# Antibody substitutions at a lysine-centered site on a Nitrosotalea UspA domain protein

A loop lysine, just past the end of a helix, was the most distinctive residue of this site on the UspA domain protein from Nitrosotalea. The starting antibody Fv surrounded it with acidic and aromatic side chains. All structures and binding effects described here were predicted by computation, and none was measured in the laboratory.

Target sequence: MFKHIFVPYDGSNYSKHAFQVALEIATKFGSKITLVTCLFRPPEDESFYISEHIKNMDSLKNNAIIDLARLQEIAKVNKISADVHVMSCNSAVEALTTFANSNKVDLIVMGTRGNTGFKPLLLGSVSIGVSQHATCPILLVK

Starting design: VH: EVKLEESGGGLVQPGGSMKLSCAASGFVFSNQYMDWVRQSPEKGLEWVAEIRTETDNYATNYAESVKGRFTISRDDSRSVVYLQMNNLKPEDTGIYYCTGQSFNYWGQGTTLTVSS VL: DIVLTQSPASLAVSLGQRATISCRASESLNSYGLFGFNWFQQKAGQPPKFLIYAVSNLASGVPARFSGSGSGTDFSLIIHPVEEDDTAVYFCQQSEEDTWTFGGGTKLEIK

Backbone model:
């Protein structure tokens, strides 16, 4: 049970907390962890808020790689095997769900919200979508 | 339940060799980094070696005091970790523990004595 | 390598009182090293048992009378109130640069 934990990560405090929870679970169950960051590519005619966050895809990719490497080091000092991936995504829900199913993930641990920081909502759109389409247990961390 | 059982300790002369084994059960062995830690009255607890998983290309790390003399290895199909110890010295004397699952589980240890 | 120096080497504390065990690192631990700074308890005739991880987090089943704190070079384990079951040797441990080092141990006895 919980041999392979999947942690979607977007740099938000929610996803950082989700990673910490995943580490505690992995320590208790002897799990390995896979961390994934999706980088969105907005539709070509959608420029306002999404384009401001994705001015330079190379810069965003480099930042994601650096962040994931830091988390991987934290896992290693705790004797937990952690694999890391950065993906270009049209749909985070589809990419994360497909990745989890293809890699025999048996628990998803993710934040209730992402980088948008829309505090009145209890769940962000990605966490709702992954919850609806995942075929394994999911743990939402606030 | 998780079990770690060390074996292969004993009395050996300086300059000799010995191979320790650790049989593991009750967890997904292939997911776990595995370590050897030794303990003596003179030095207390001393980490010896680590072997990582297939995802990490079975990378190994050694304490400086044993580099070049000790080799850690694993057999995932049999759930066993080994420690090959060559050119043994009196200061290698101690209880050798196998440990896993992020140091949460330890075996009972096997005693190595290096003495004339 | 980072050297961990524990003090005192032994400590005798009355039942119900506070025990404080110090661990000093020879170099300041970086942010990743703090996640790998731990405390272990070893009772006579037993292997070590995980007590505190990442400076201040209690391992599963460890009672709330144990606490850890620290940063930089200075770390502490506090036991309050001390109970008879706490008679043991306590070790600090750090994980930095793919090496793992232990402190020399502190023996706690109940007066």
């Amino acid at each position: 049970m919980f041999k392979h934990i999947f942690v979607p990560y977007d740099g938000s405090n929610y996803s950082k907390h989700a990673f910490q929870v995943a580490l505690e679970i992995a320590t208790k169950f002897g799990s390995k962890i896979t961390l994934v960051t999706c980088l969105f590519r907005p539709p070509e005619d959608e420029s306002f808020y999404i384009s401001e966050h994705i001015k330079n895809m190379d810069s965003l990719k480099n930042n994601a790689i650096i962040d994931l490497a830091r988390l991987q080091e934290i896992a290693k000092v705790n004797k937990i095997s952690a694999d890391v991936h950065v993906m270009s995504c049209n749909s985070a829900v589809e990419a994360l769900t497909t990745f989890a199913n293809s890699n025999k993930v048996d628990l998803i641990v993710m934040g209730t919200r992402g980088n948008t920081g829309f505090k009145p909502l209890l769940l962000g759109s990605v966490s709702i979508g992954v919850s609806q389409h995942a075929t394994c247990p999911i743990l939402l961390v606030k | 339940e998780v079990k770690l059982e060390e074996s292969g300790g004993g009395l050996v002369q300086p300059g000799g060799s010995m191979k320790l084994s650790c049989a593991a059960s009750g967890f997904v062995f292939s997911n776990q980094y595995m370590d050897w830690v030794r303990q003596s009255p003179e030095k207390g607890l001393e980490w010896v070696a680590e072997i990582r998983t297939e995802t990490d290309n079975y990378a190994t790390n050694y304490a400086e005091s044993v580099k070049g003399r000790f080799t850690i290895s694993r057999d995932d199909s049999r759930s066993v970790v080994y420690l090959q110890m060559n050119n043994l010295k009196p200061e290698d004397t101690g209880i050798y523990y196998c440990t896993g699952q992020s140091f949460n589980y330890w075996g009972q240890g096997t005693t190595l004595t290096v003495s004339s | 390598d980072i050297v961990l120096t524990q003090s005192p080497a032994s400590l005798a504390v009355s039942l119900g009182q506070r025990a404080t065990i110090s661990c000093r690192a020879s170099e300041s631990l970086n942010s990743y090293g703090l996640f790998g700074f731990n405390w272990f308890q070893q009772k006579a005739g037993q292997p070590p048992k995980f007590l505190i991880y990442a400076v201040s987090n209690l391992a599963s089943g460890v009672p709330a009378r144990f606490s850890g704190s620290g940063s930089g070079t200075d770390f502490s384990l506090i036991i309050h109130p001390v109970e008879e079951d706490d008679t043991a040797v306590y070790f600090c441990q750090q994980s930095e640069e793919d090496t793992w080092t232990f402190g020399g141990g502190t023996k706690l006895e109940i007066k």

The prefixes H: and L: mark the antibody's heavy and light chains, and target residues have no prefix. Numbering is sequential along each chain. Each trial was compared with the baseline, the best design up to that point.

In the starting model, the central lysine, K79, formed salt bridges with H:D35 and H:E50 and lay against H:Y33, H:F103 and L:W100. CDR-H2 hydrogen-bonded to S81, CDR-H3 bonded to the target backbone, and the light chain covered the helical stretch from R70 to V77.

## H:V28T

The H:V28T substitution ranked worse than the starting baseline. In CDR-H1, the valine had rested against the loop residue K3, and the variant could not be placed on the target with confidence. Threonine has a similar shape but swaps a methyl for a hydroxyl, which may have suited the lysine's hydrocarbon stem less well.

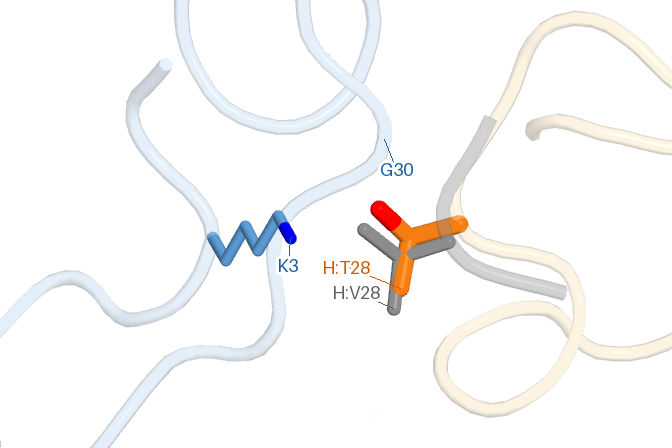
H:V28T is shown with target K3 and G30, with the old side chain in gray, the new one in orange and target residues in blue. Each close-up shows one of several predicted models, with close polar atoms joined by dashes; the text goes by what most predictions agree on, which may be fewer bonds.

## H:D56N

With H:D56N, predicted binding was sharply reduced. The CDR-H2 aspartate had hydrogen-bonded to S81, whereas the asparagine variant yielded no reliable binding geometry. An amide can also form hydrogen bonds, so the negative charge probably mattered.

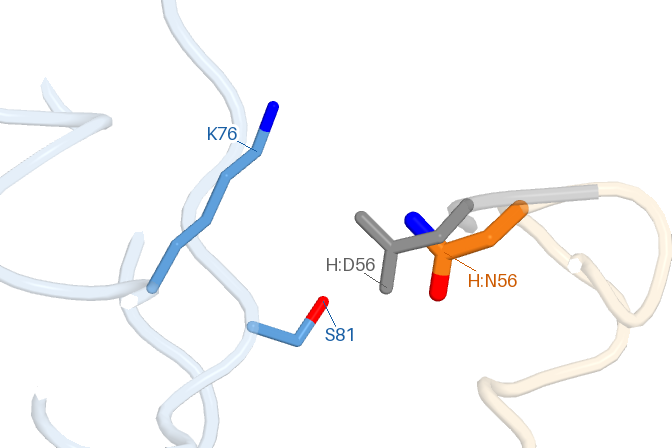
H:D56N, laid onto the earlier design's pose, is shown with target K76 and S81.

## H:S102E

H:S102E produced a large predicted loss. This CDR-H3 serine had hydrogen-bonded to the backbone of N78, at the end of the helix. The variant's placement was uncertain, but a longer, charged side chain plausibly fitted poorly so close to the target's main chain.

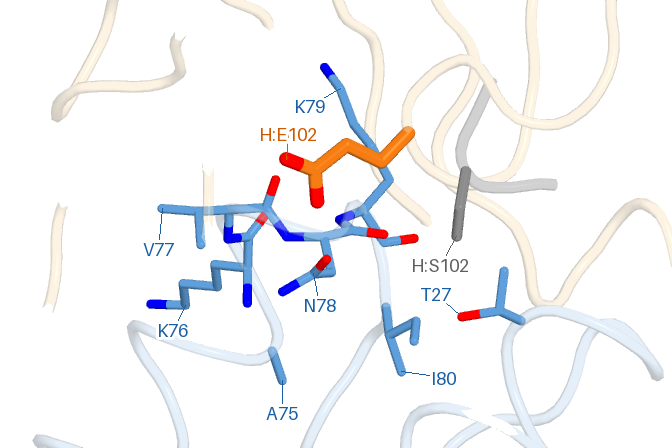
H:S102E, laid onto the earlier design's pose, is shown with target T27, N78, K79 and neighboring residues.

## L:Y53F

L:Y53F underperformed the baseline in silico. The framework tyrosine had both touched E24 and hydrogen-bonded to it, and no dependable complex emerged with phenylalanine. Removing the hydroxyl may have left a wholly nonpolar ring facing a polar patch.

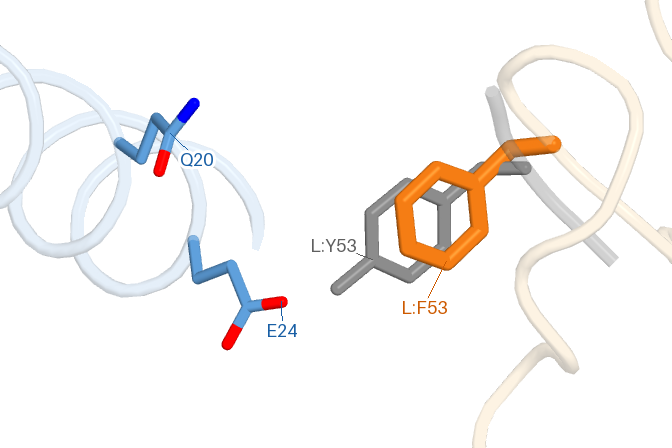
L:Y53F is shown with target Q20 and E24.

## H:S102Q

H:S102Q ranked far worse. As with glutamate, the model gave no trustworthy arrangement to replace the one in which serine bonded to the N78 backbone. Glutamine is neutral, so the two results together pointed to side-chain length rather than charge alone.

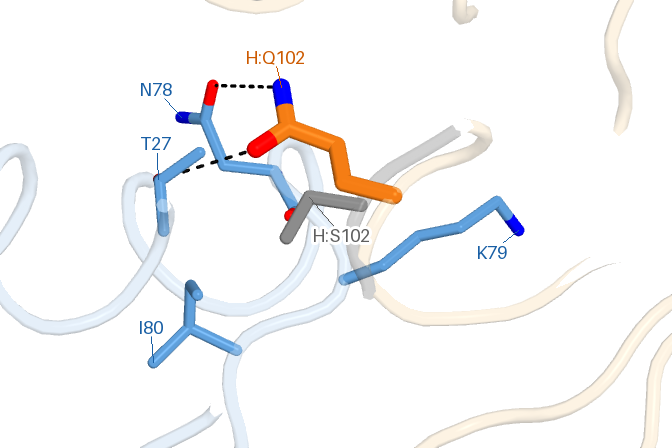
H:S102Q is shown with target T27, N78, K79 and I80.

## L:F35V

L:F35V was predicted to destabilize the complex substantially. The CDR-L1 phenylalanine had lain against I74 on the helix, and the valine variant had no well-defined position on the target. Valine is also hydrophobic but may have been too small to fill the space the ring left.

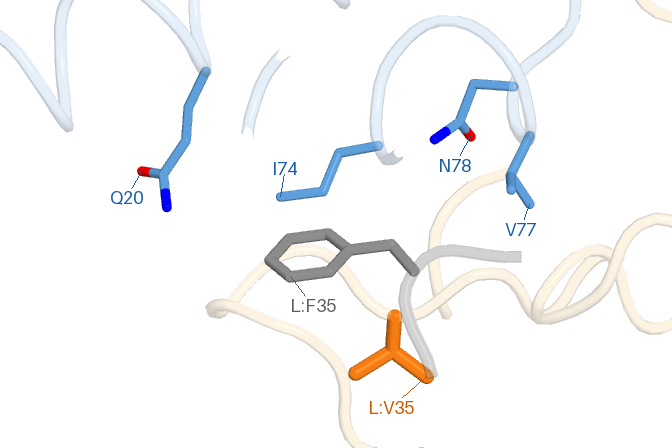
L:F35V is shown with target Q20, I74, V77 and N78.

## H:D35L

A large predicted loss followed H:D35L. The CDR-H1 aspartate had sat against K79 and formed a salt bridge with it, while the leucine variant could not be positioned reliably. Leucine offers nothing to an ammonium group and probably left the enclosed charge poorly compensated.

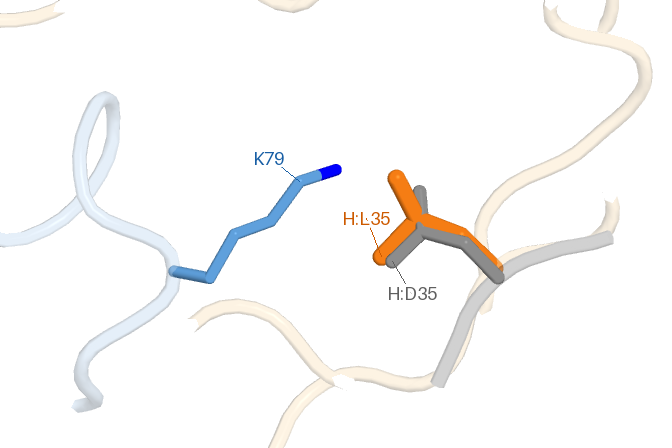
H:D35L, laid onto the earlier design's pose, is shown with target K79.

## H:D56G

H:D56G underperformed by a wide margin in silico. Glycine removed the side chain that had bonded to S81, and the binding geometry was again unresolved. Added loop flexibility may have contributed, but loss of the carboxylate was common to both replacements at this position.

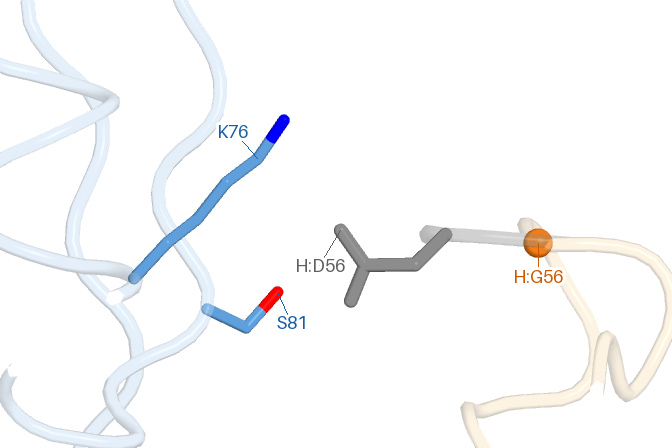
H:D56G, laid onto the earlier design's pose, is shown with target K76 and S81.

## L:Y53H

L:Y53H left predicted binding essentially unchanged, and the starting design remained the baseline. Histidine lost tyrosine's interactions with E24 and made no persistent target contact. The E24 hydrogen bond therefore appeared dispensable, and the contrast with phenylalanine suggested that polarity mattered more.

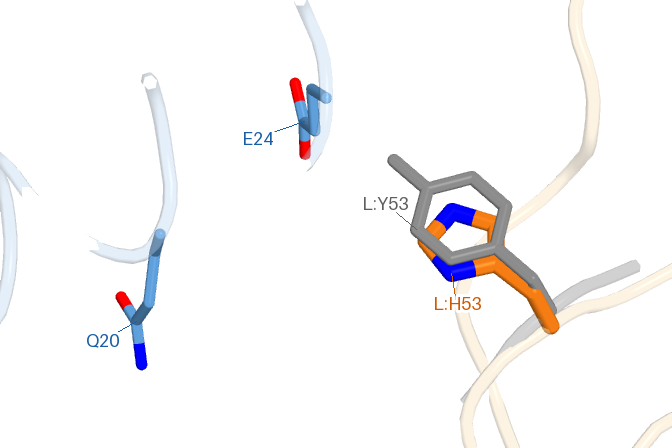
L:Y53H is shown with target Q20 and E24.

## H:F103E

H:F103E ranked far below the baseline. The CDR-H3 phenylalanine had lain along K79, and the glutamate variant gave no credible model of the complex. An acid might seem a natural partner for lysine, but K79 already had acidic partners and probably needed the ring to cover its hydrocarbon stem.

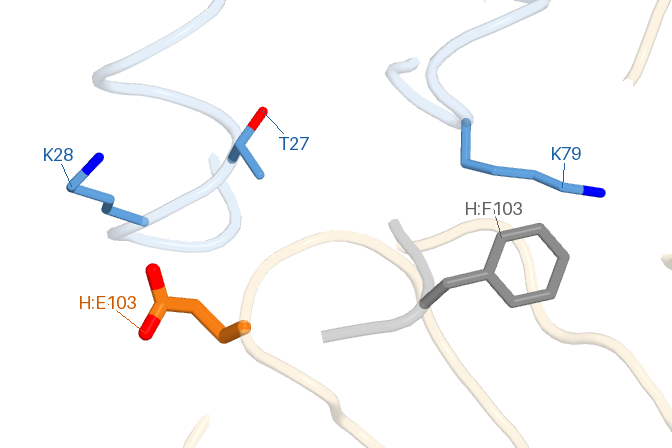
H:F103E, laid onto the earlier design's pose, is shown with target T27, K28 and K79.

## L:Y53R

L:Y53R produced a large predicted gain and became the new baseline. Where tyrosine had engaged E24, arginine lay against T27 and hydrogen-bonded to N78. Elsewhere, H:S102 gained contact with T27, H:N104 bonded to the T27 backbone, and the L:F35 backbone bonded to N78.

The long, polar side chain appeared to help seat the antibody against both T27 and N78. No salt bridge with E24 was seen, despite the complementary charges.

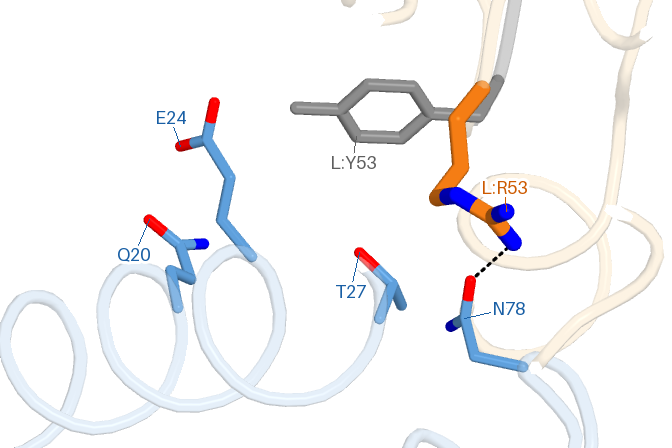
L:Y53R is shown with target Q20, E24, T27 and N78.

## L:F35I

L:F35I ranked about level with the new baseline and was not retained. The position lost its I74 contact and its backbone hydrogen bond to N78, and isoleucine found no stable partner. H:N31 also lost its interactions with K3 and K32, and L:Y32 lost contact with E73.

In exchange, H:D56 formed a salt bridge with K76, L:L34 touched L23, and L:W100 bonded to the V77 backbone. These shifts may have offset the losses. Because valine was tested before L:Y53R, the two aliphatic replacements were not directly comparable.

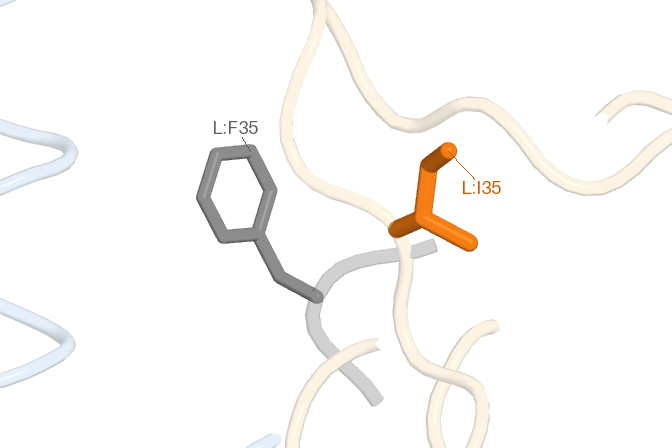
L:F35I is shown with the old binder laid onto the new pose and no target residue close enough to be drawn.

## H:F103Y

Predicted binding was improved by H:F103Y, which was carried forward alongside L:Y53R. Tyrosine lay against K79 as phenylalanine had, while H:T55 gained contact with S81 and L:S95 drew away from V77. Unlike glutamate, tyrosine preserved the ring, and its hydroxyl may have suited the lysine's polar surroundings, although the contacts in this trial did not establish that.

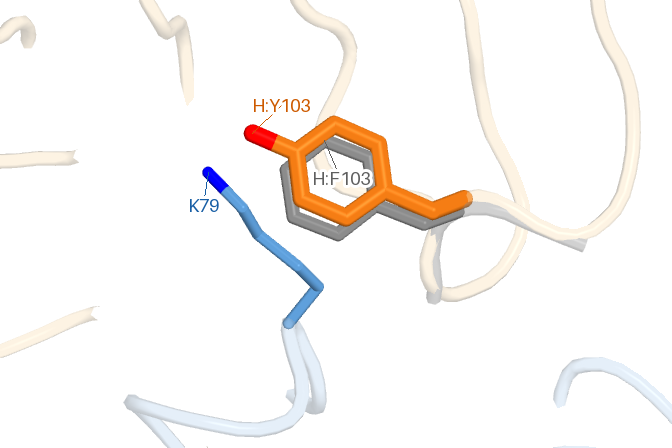
H:F103Y is shown with target K79.

## L:F35Y

L:F35Y ranked worse and was set aside. Phenylalanine had touched I74, but tyrosine kept no consistent target contact, and L:Y32 lost its contact with R70. Here the added hydroxyl may have displaced the ring from a hydrophobic partner.

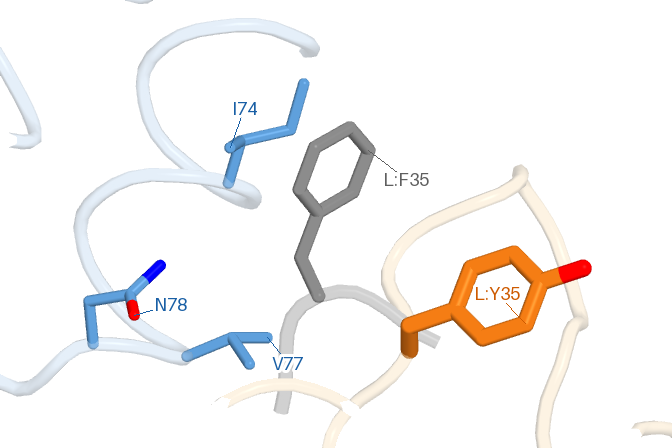
L:F35Y is shown with target I74, V77 and N78.

## L:S95G

L:S95G outperformed the baseline in silico and was retained. In CDR-L3, both serine and glycine only grazed V77. The one new feature was the approach of L:D98 to the like-charged E73, which would ordinarily be unfavorable, so the contacts did not explain the gain.

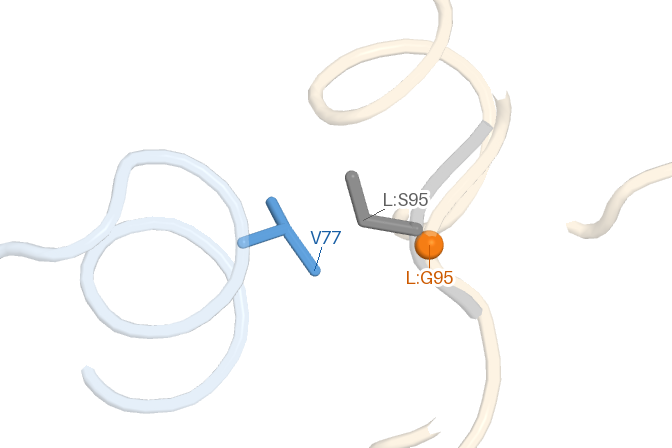
L:S95G is shown with target V77.

## Final design

The best design combined L:Y53R, H:F103Y and L:S95G. It ranked far better than the start, and its interface was predicted with confidence. In this model, H:Y103 hydrogen-bonded to K79 as well as covering it, and L:R53 still touched T27, although its bond to N78 was no longer evident.

Final sequence: VH: EVKLEESGGGLVQPGGSMKLSCAASGFVFSNQYMDWVRQSPEKGLEWVAEIRTETDNYATNYAESVKGRFTISRDDSRSVVYLQMNNLKPEDTGIYYCTGQSYNYWGQGTTLTVSS VL: DIVLTQSPASLAVSLGQRATISCRASESLNSYGLFGFNWFQQKAGQPPKFLIRAVSNLASGVPARFSGSGSGTDFSLIIHPVEEDDTAVYFCQQGEEDTWTFGGGTKLEIK

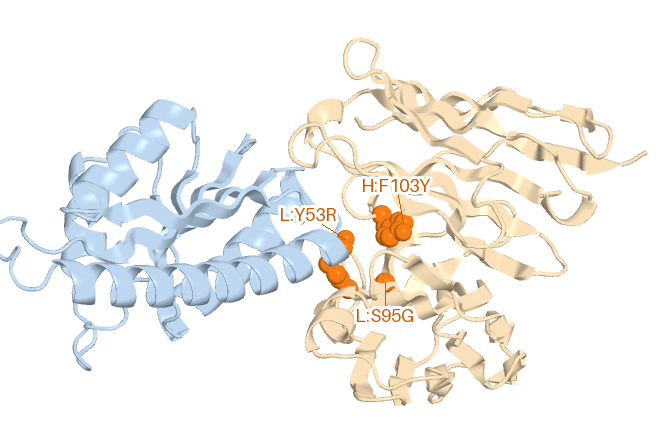
The whole final complex is shown with the target in pale blue, the binder in pale orange and the side chains that differ from the start as orange spheres.

## What the predictions favored

The predictions favored enclosing K79 with both acids and aromatic rings: aspartate at H:35 and a ring at H:103, preferably tyrosine. H:E50, H:Y33 and L:W100 completed that enclosure but were not varied. Around it, the preferred residues were aspartate at H:56 for S81, a small serine at H:102 for the N78 backbone, arginine at L:53 beside T27, valine at H:28 against K3, and glycine at L:95. Phenylalanine suited L:35 near I74, although isoleucine ranked similarly with rearranged contacts.

The predictions disfavored removing the carboxylates at H:35 or H:56, lengthening H:102, and trading the H:103 ring for an acid. Phenylalanine at L:53, threonine at H:28, and valine or tyrosine at L:35 also reduced predicted binding.